# Reshaping a minibinder against PqqD

The binder in this example covers a stretch of β-strands and loops on coenzyme PQQ synthesis protein D (PqqD) from Actinomycetes, and reaches onto the helices beside them. This surface mixes hydrophobic side chains with polar groups and exposed backbone. The binder is a 92-residue miniprotein that meets it with a long loop and the face of a small sheet.

Target sequence: MTFALSPDVSITDVGDGMVLLDERGGRYFQLNETGALVLRRVLAGVAVDAVVAELRDRHPDAAGRVADDVSGIIDSLCAAEVVVR

Starting binder: PLREKIEKLFKEMGIEVFPIEEAFNSPLDPGYNPETAYVVVKNEYDNLLEILEEEGFDAKYNEKRDVVVIALNGLSEEEILSRLEKVKEKLQ

The two are predicted to dock like this:
Amino acid sequence: MTFALSPDVSITDVGDGMVLLDERGGRYFQLNETGALVLRRVLAGVAVDAVVAELRDRHPDAAGRVADDVSGIIDSLCAAEVVVR
Amino acid sequence: PLREKIEKLFKEMGIEVFPIEEAFNSPLDPGYNPETAYVVVKNEYDNLLEILEEEGFDAKYNEKRDVVVIALNGLSEEEILSRLEKVKEKLQ
């Protein structure tokens, strides 16, 4: 499954994270550093399992929670229609 | 609260601040405060981005809504407010 940014959403990459603009509603959303990493990787076509592996490497003390965190962020982005799959 | 102080300073500059409605944040990043991590402002002055960058802010223009997005994460309250006062002085 590939993911694409909704055509109505633009990304402003600034700081360690990003701000998203949904043009339809004039709404702004933010992603922290890890949230932004997840979005960037899935939009680049990186498999979710590979994103989980990358984050487990970065956060060895939290490795058991990474898969749920990644899937939760992706599900939230899809639910907000920021990302289409 | 810091967010209100930030908004007051932009209002004193004549710059509209827009809300950020939702955060898609990972709990893997401790210490992130979504209330003050970003500020989105209307690009009320042609030189706003330049002045923000001169005062050390990490900021970027978004042409779709003619706004400037300012990243504040990692800066102390004192640093944020001090730098914004200098931005205000330069816009005078």

All structures and outcomes here are computed, and no affinity has been measured. Each mutant is made from, and compared with, the current lead, which at first is the starting binder. Swaps always refer to binder residues.

## R65->K

Binder R65 sits in a loop and rests against target L21. Swapping it for lysine is predicted to strengthen binding. K65 keeps the same partner and the same positive charge, so the contacts offer no clear explanation. This mutant becomes the current lead.

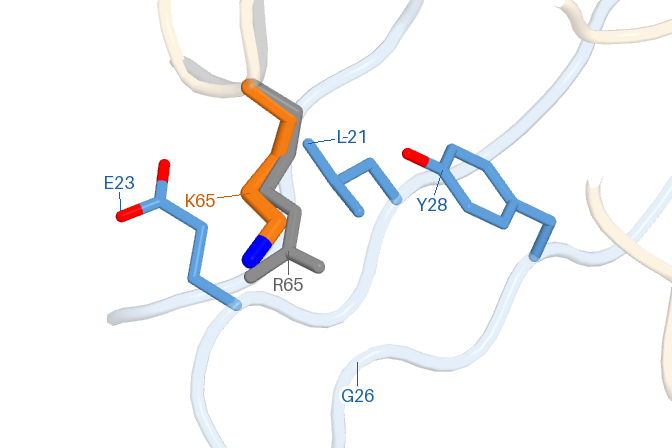
R65->K near target L21, E23, G26 and Y28, with the old side chain gray, the new one orange and target residues blue. The close-ups each come from a single predicted structure, whose polar contacts are dashed; the description keeps to bonds found in a majority of the models.

## P19->T + K60->Y

Binder loop residue P19 only grazes target Y28. K60, on the binder's second strand, lies against target T12 and V14 and hydrogen bonds to the backbone of D13.

The pair is predicted to destabilize the complex severely and is dropped. T19 still grazes Y28, while Y60 keeps the packing but loses the hydrogen bond. That loss may matter, as may removing a loop-stiffening proline; the two cannot be separated here.

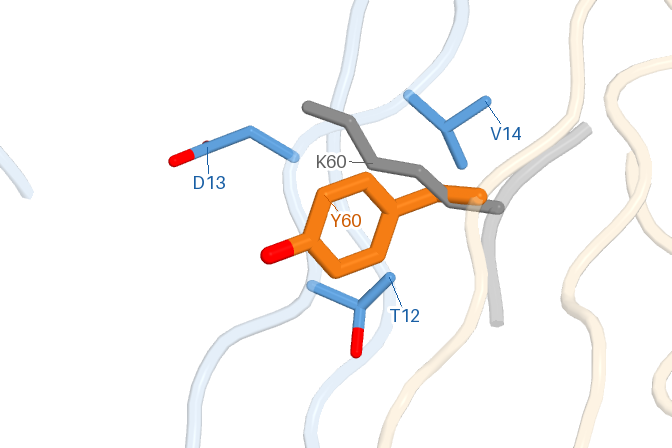
K60->Y beside target T12, D13 and V14.

## Y38->F + E55->A

Y38, on the binder's first strand, touches target V14, M18, V19 and Q30 and hydrogen bonds to the backbone of V14, G17 and M18. E55, in the binder's second helix, has no lasting target contact.

Predicted binding is essentially unchanged, and the lead stays. F38 gives up the hydrogen bonds but keeps the packing and adds target G17, while A55 remains off the interface. The ring may be enough in this setting.

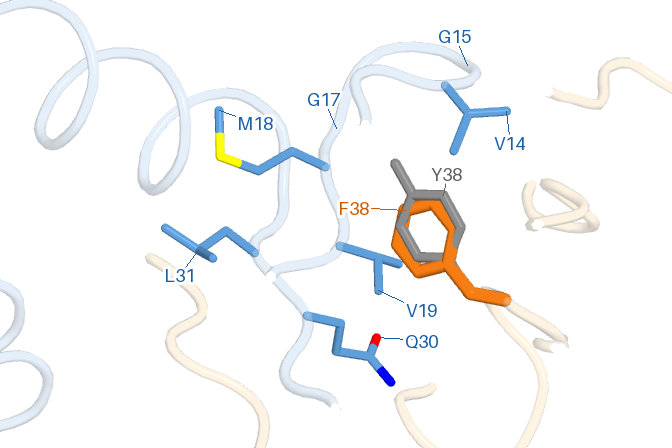
Y38->F among target V14, G17, M18, V19 and Q30.

## A71->R

On the binder's third strand, A71 presents a methyl group to target V14. The arginine mutant is expected to be a much weaker binder and is discarded. R71 reaches target V14 and G15, but binder Y38 loses its packing with target M18, and binder K60 with target T12. The long, charged side chain probably crowds a closely fitted patch.

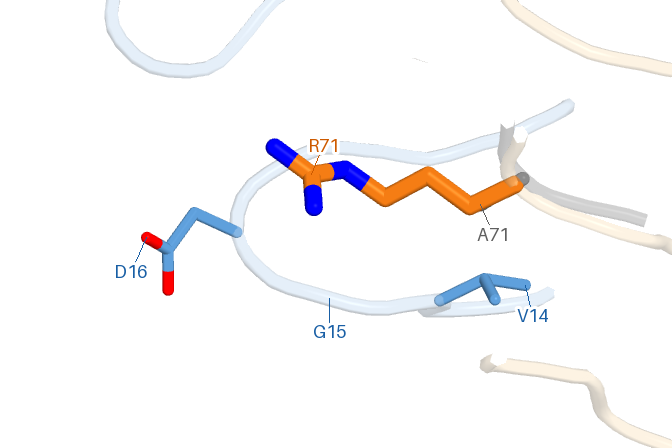
A71->R next to target V14, G15 and D16.

## P27->H

P27, in the binder's long loop, leans on target D69. Histidine leaves the predicted stability of the complex about the same and is not adopted. H27 replaces the packing with a hydrogen bond from its backbone to D69. Proline has no amide hydrogen to donate, so this may be an even trade.

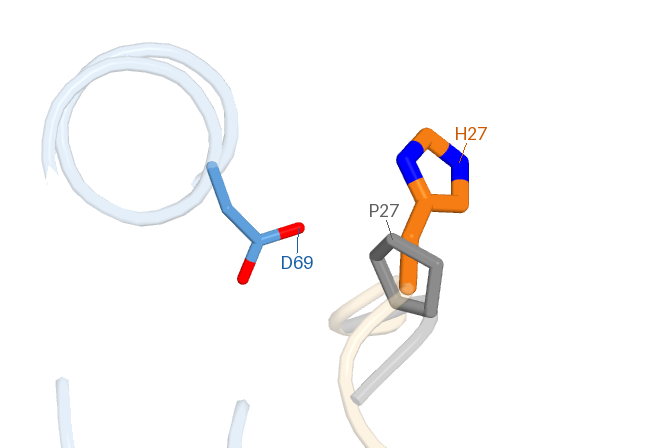
P27->H beside target D69.

## A23->S + E53->K

Binder loop residue A23 touches target Q30, whereas E53, in the second helix, has no persistent partner on the target.

The mutant is expected to bind about as well as the current lead, which is retained. S23 adds a hydrogen bond to Q30, but binder Y32 loses both its hydrogen bond and its packing there, so one partner may simply replace another. K53 stays out of contact.

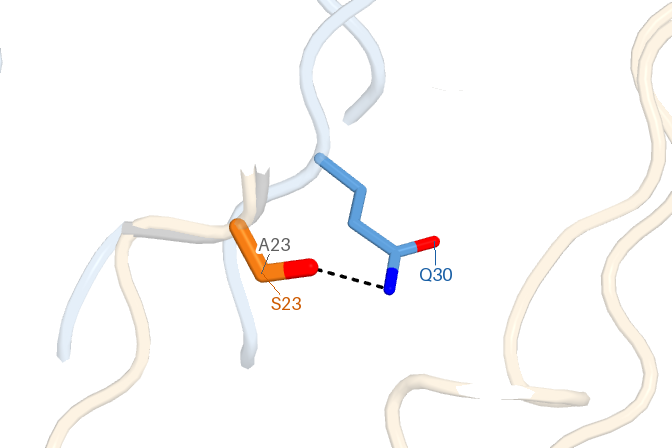
A23->S beside target Q30.

## E22->Y

Binder loop residue E22 lies against target F29 and pairs, backbone to backbone, with target Q30. Tyrosine here is predicted to weaken binding, and E22 stays.

Y22 touches Q30 but loses the backbone pairing. Binder F24 also shifts away from target F29, L31 and L77 toward G72 and I73. The bulky ring seems to displace the loop and unseat its neighbor from a hydrophobic pocket.

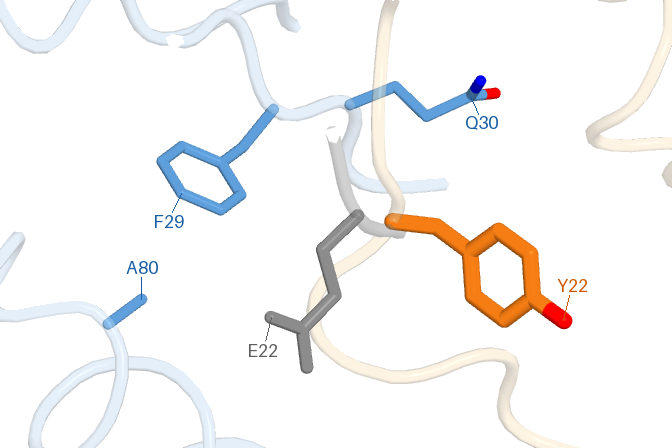
E22->Y near target F29, Q30 and A80.

## I20->S

In the same binder loop, I20 spans target Y28, F29 and Q30. The serine swap is predicted to destabilize the complex and is rejected. S20 reaches only Y28, and binder V67 loses its contact with that ring. New hydrogen bonds to Y28 form elsewhere, but apparently cannot make up for the lost hydrophobic bulk.

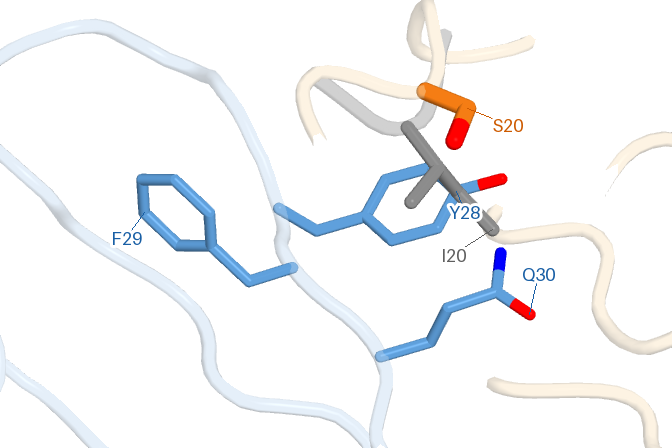
I20->S against target Y28, F29 and Q30.

## Y38->F + I51->V

Binder Y38 packs among target V14, M18, V19 and Q30 and bonds to the nearby backbone. I51, in the binder's second helix, makes no regular target contact.

No appreciable change in binding is predicted, and neither swap is kept. F38 again preserves the packing without the hydrogen bonds, and V51 remains off the interface. As before, the ring appears sufficient in this lead.

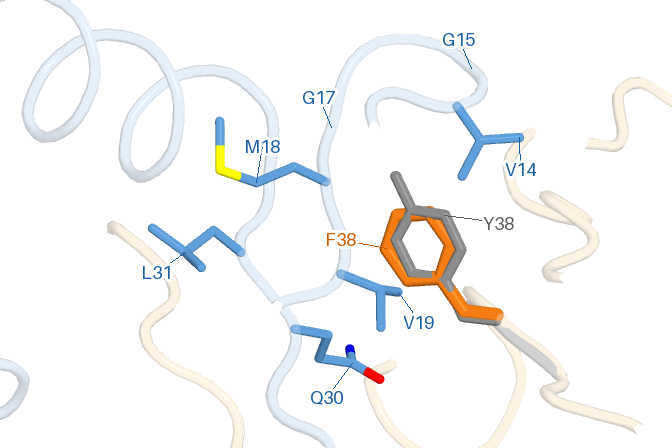
Y38->F among target V14, G17, M18, V19 and Q30.

## A23->S + N62->Q

Binder A23 rests on target Q30, and N62, on the binder's second strand, hydrogen bonds to target T12. Together the swaps are predicted to stabilize the complex.

S23 hydrogen bonds to Q30, which binder Y32 again releases, and the longer Q62 bonds to target S10 instead of T12. Since A23->S made no difference alongside E53->K, the glutamine or the combination may be responsible, though neither swap is tested alone. Both join K65 in the current lead.

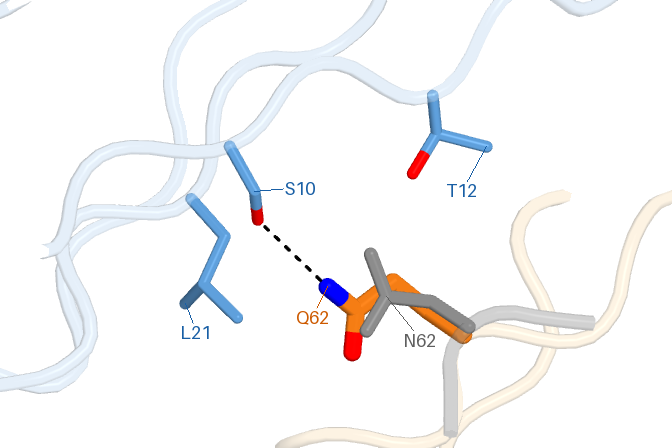
N62->Q near target S10, T12 and L21.

## E21->R + Q62->N

Binder loop residue E21 touches target R27 and F29 and pairs with the backbone of Y28. Binder Q62 hydrogen bonds to target S10.

This mutant is expected to be a weaker binder, so the lead stands. R21 keeps the old contacts but places a positive charge beside R27. N62 bonds to target S10 and T12 and touches L21, while binder I20 loses target F29. Charge repulsion is a plausible cause, but so is undoing the glutamine swap.

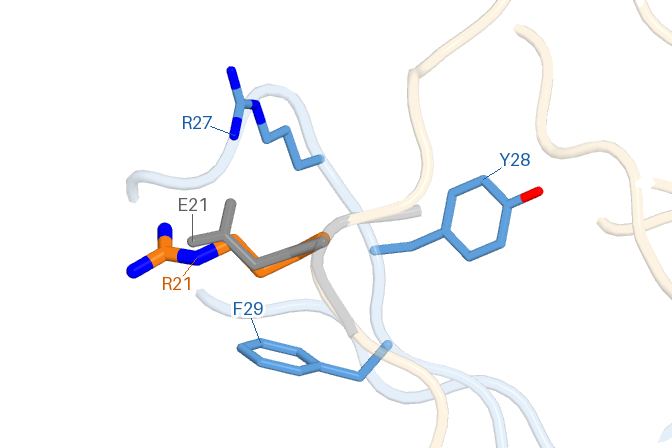
E21->R beside target R27, Y28 and F29.

## Y38->F

In the current lead, binder Y38 contacts target V14, G17, M18, V19 and Q30, with hydrogen bonds to the backbone of the first three. On its own, the swap is predicted to weaken binding and is not kept.

F38 retains the packing, which points to the missing hydroxyl. Yet the same loss was tolerated earlier, so its cost seems to depend on the surrounding sequence, either the updated lead or the earlier companion swaps.

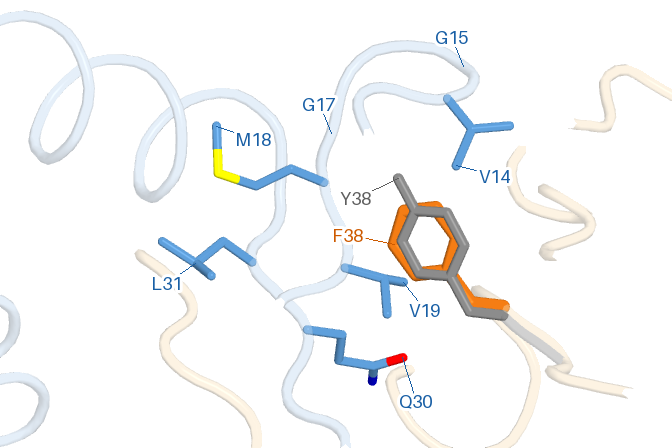
Y38->F among target V14, G17, M18, V19 and Q30.

## Y38->F + E53->K

Binder Y38 bonds to the target backbone at V14, G17 and M18, while binder E53 lies off the interface. The combination is predicted to destabilize the complex and is set aside. F38 packs as tyrosine did without those bonds, K53 finds no partner, and binder K60 loses target V14. The phenylalanine is the likely cause, since it does the same alone in this lead.

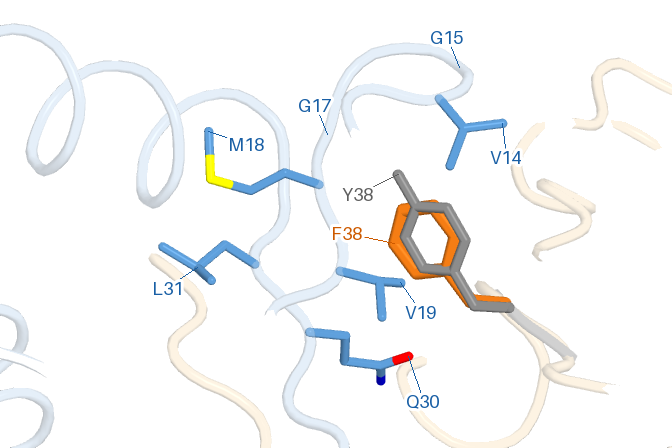
Y38->F among target V14, G17, M18, V19 and Q30.

## E53->K

Binder E53 has no sustained contact with the target. Reversing its charge has no clear effect on predicted binding, and the lead is unchanged. K53 is equally detached, which supports attributing the previous result to position 38.

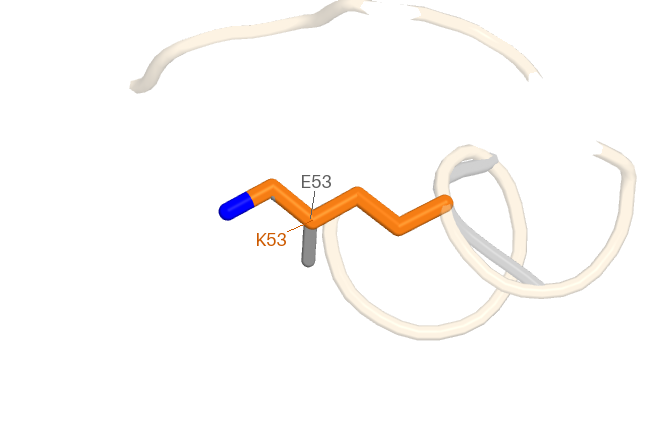
E53->K, with no target residue close enough to be drawn.

## F18->Y

Binder loop residue F18 packs against target Y28. The tyrosine mutant is expected to be a comparable binder and is not taken forward. Y18 keeps the contact, and its hydroxyl finds no target partner, suggesting that either ring serves.

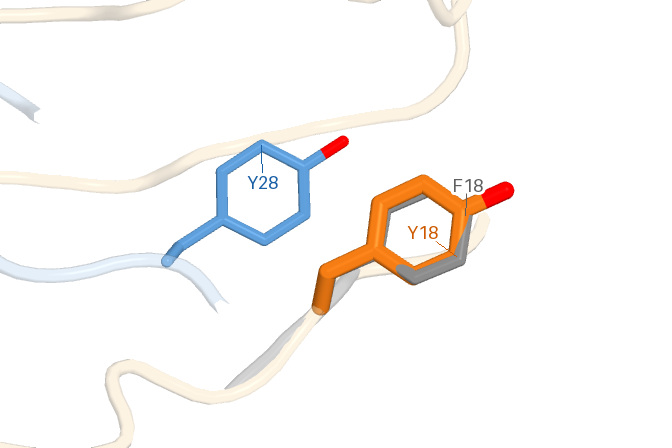
F18->Y beside target Y28.

## E35->D

E35 lies in a binder loop without consistently touching the target. Shortening it to aspartate is predicted to leave the complex about as stable, and E35 stays. D35 keeps the charge and also makes no contact, so the interface probably registers little difference.

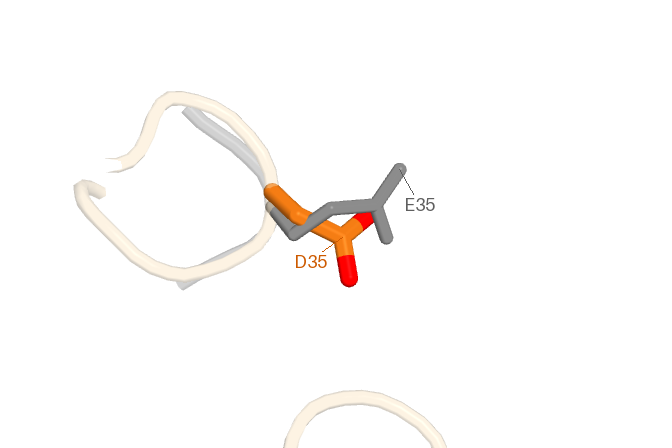
E35->D, with no target residue near enough to be shown.

## S26->Y

Binder loop residue S26 touches target T34, and its backbone hydrogen bonds to target N32. Tyrosine is predicted to weaken binding and is rejected.

Y26 keeps both interactions and extends to target L55, D69 and I73, but binder L28 loses its contact with T34. Accommodating the ring may strain the loop, a reminder that added contacts need not mean a better fit.

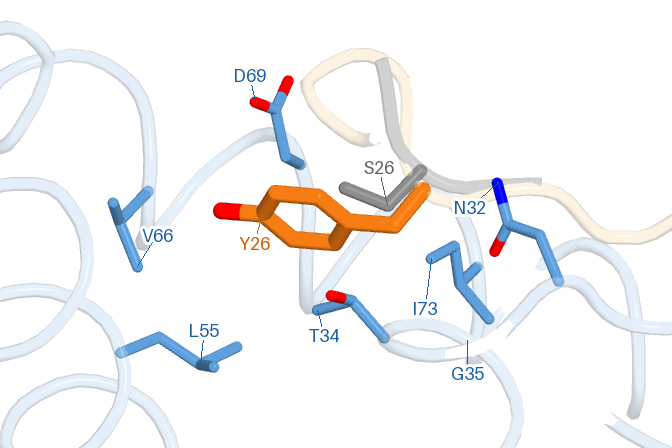
S26->Y near target N32, T34, L55, D69 and I73.

## F24->Y + V40->L

Binder loop residue F24 sits among target F29, L31, S76, L77, A80 and V82, and pairs with the backbone of Q30. V40, on the binder's first strand, touches target Y28.

The mutant is expected to be a weaker binder and is dropped. Y24 loses V82, L40 gains target V19, and binder F18 slips off Y28. A hydroxyl may be unwelcome in the largely nonpolar pocket, or leucine may crowd Y28; either could account for the result.

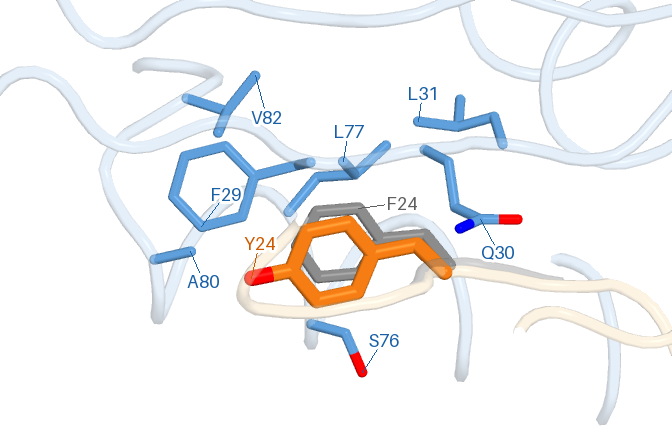
F24->Y among target F29, L31, S76, L77, A80 and V82.

## F18->M + S23->A

Binder F18 lies against target Y28, and binder S23 touches and hydrogen bonds to target Q30. These swaps are predicted to destabilize the complex, and neither is kept.

M18 and A23 on the binder retain their packing partners, but the bond to Q30 disappears, as does that from binder Q62 to target S10. Losing these bonds or the aromatic ring could each contribute.

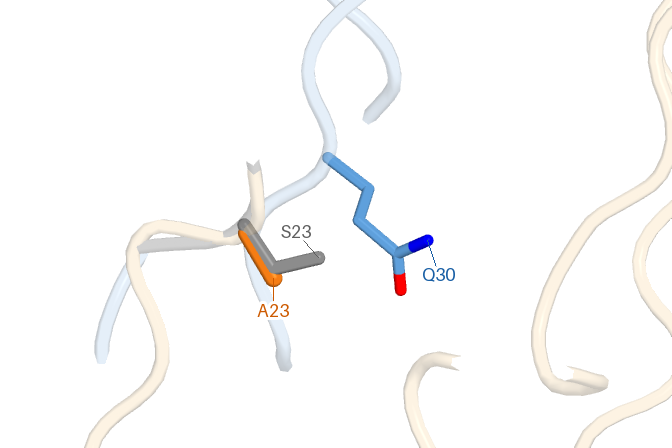
S23->A beside target Q30.

## What PqqD wants from a binder

The best design carries A23->S + N62->Q + R65->K. It is expected to be a much stronger binder than the starting protein, and its interface is predicted with confidence.

Final binder: PLREKIEKLFKEMGIEVFPIEESFNSPLDPGYNPETAYVVVKNEYDNLLEILEEEGFDAKYQEKKDVVVIALNGLSEEEILSRLEKVKEKLQ

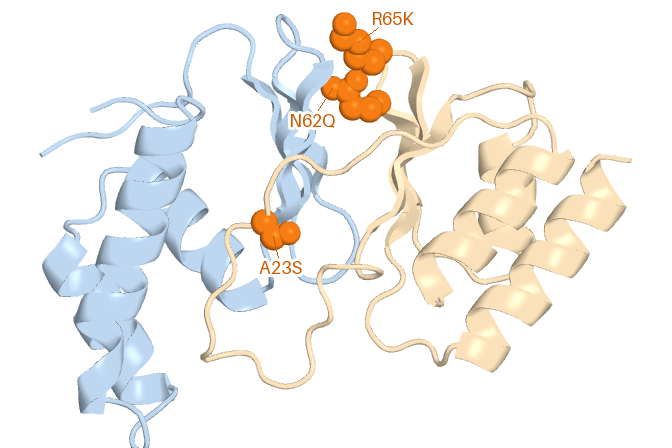
The final complex, with the target pale blue, the binder pale orange and side chains that differ from the start as orange spheres.

The predictions favor a binder loop that follows the target strand from Y28 to Q30, paired to its backbone through E21 and E22. On either side, binder I20 supplies hydrophobic bulk and F24 fills the pocket lined by target F29, L31 and L77. Position 18 accepts phenylalanine or tyrosine against target Y28. Farther along, a small residue suits position 26, and binder D29, never varied, hydrogen bonds to target N32 and T34.

Around target V14, the models favor a small side chain at binder position 71 and, in the final sequence, tyrosine at 38 to bond with exposed backbone. Binder K60 also bonds to backbone and is best retained. Lysine is preferred to arginine at 65, and S23 and Q62 are favored as a pair, bonding to target Q30 and S10.

The predictions argue against tyrosine at binder positions 22 and 26, arginine at 71 and serine at 20. A positive charge facing target R27 and a hydroxyl in the pocket around binder F24 are also suspect, though both appear only in paired swaps. The changes tried away from the interface bring no evident gain.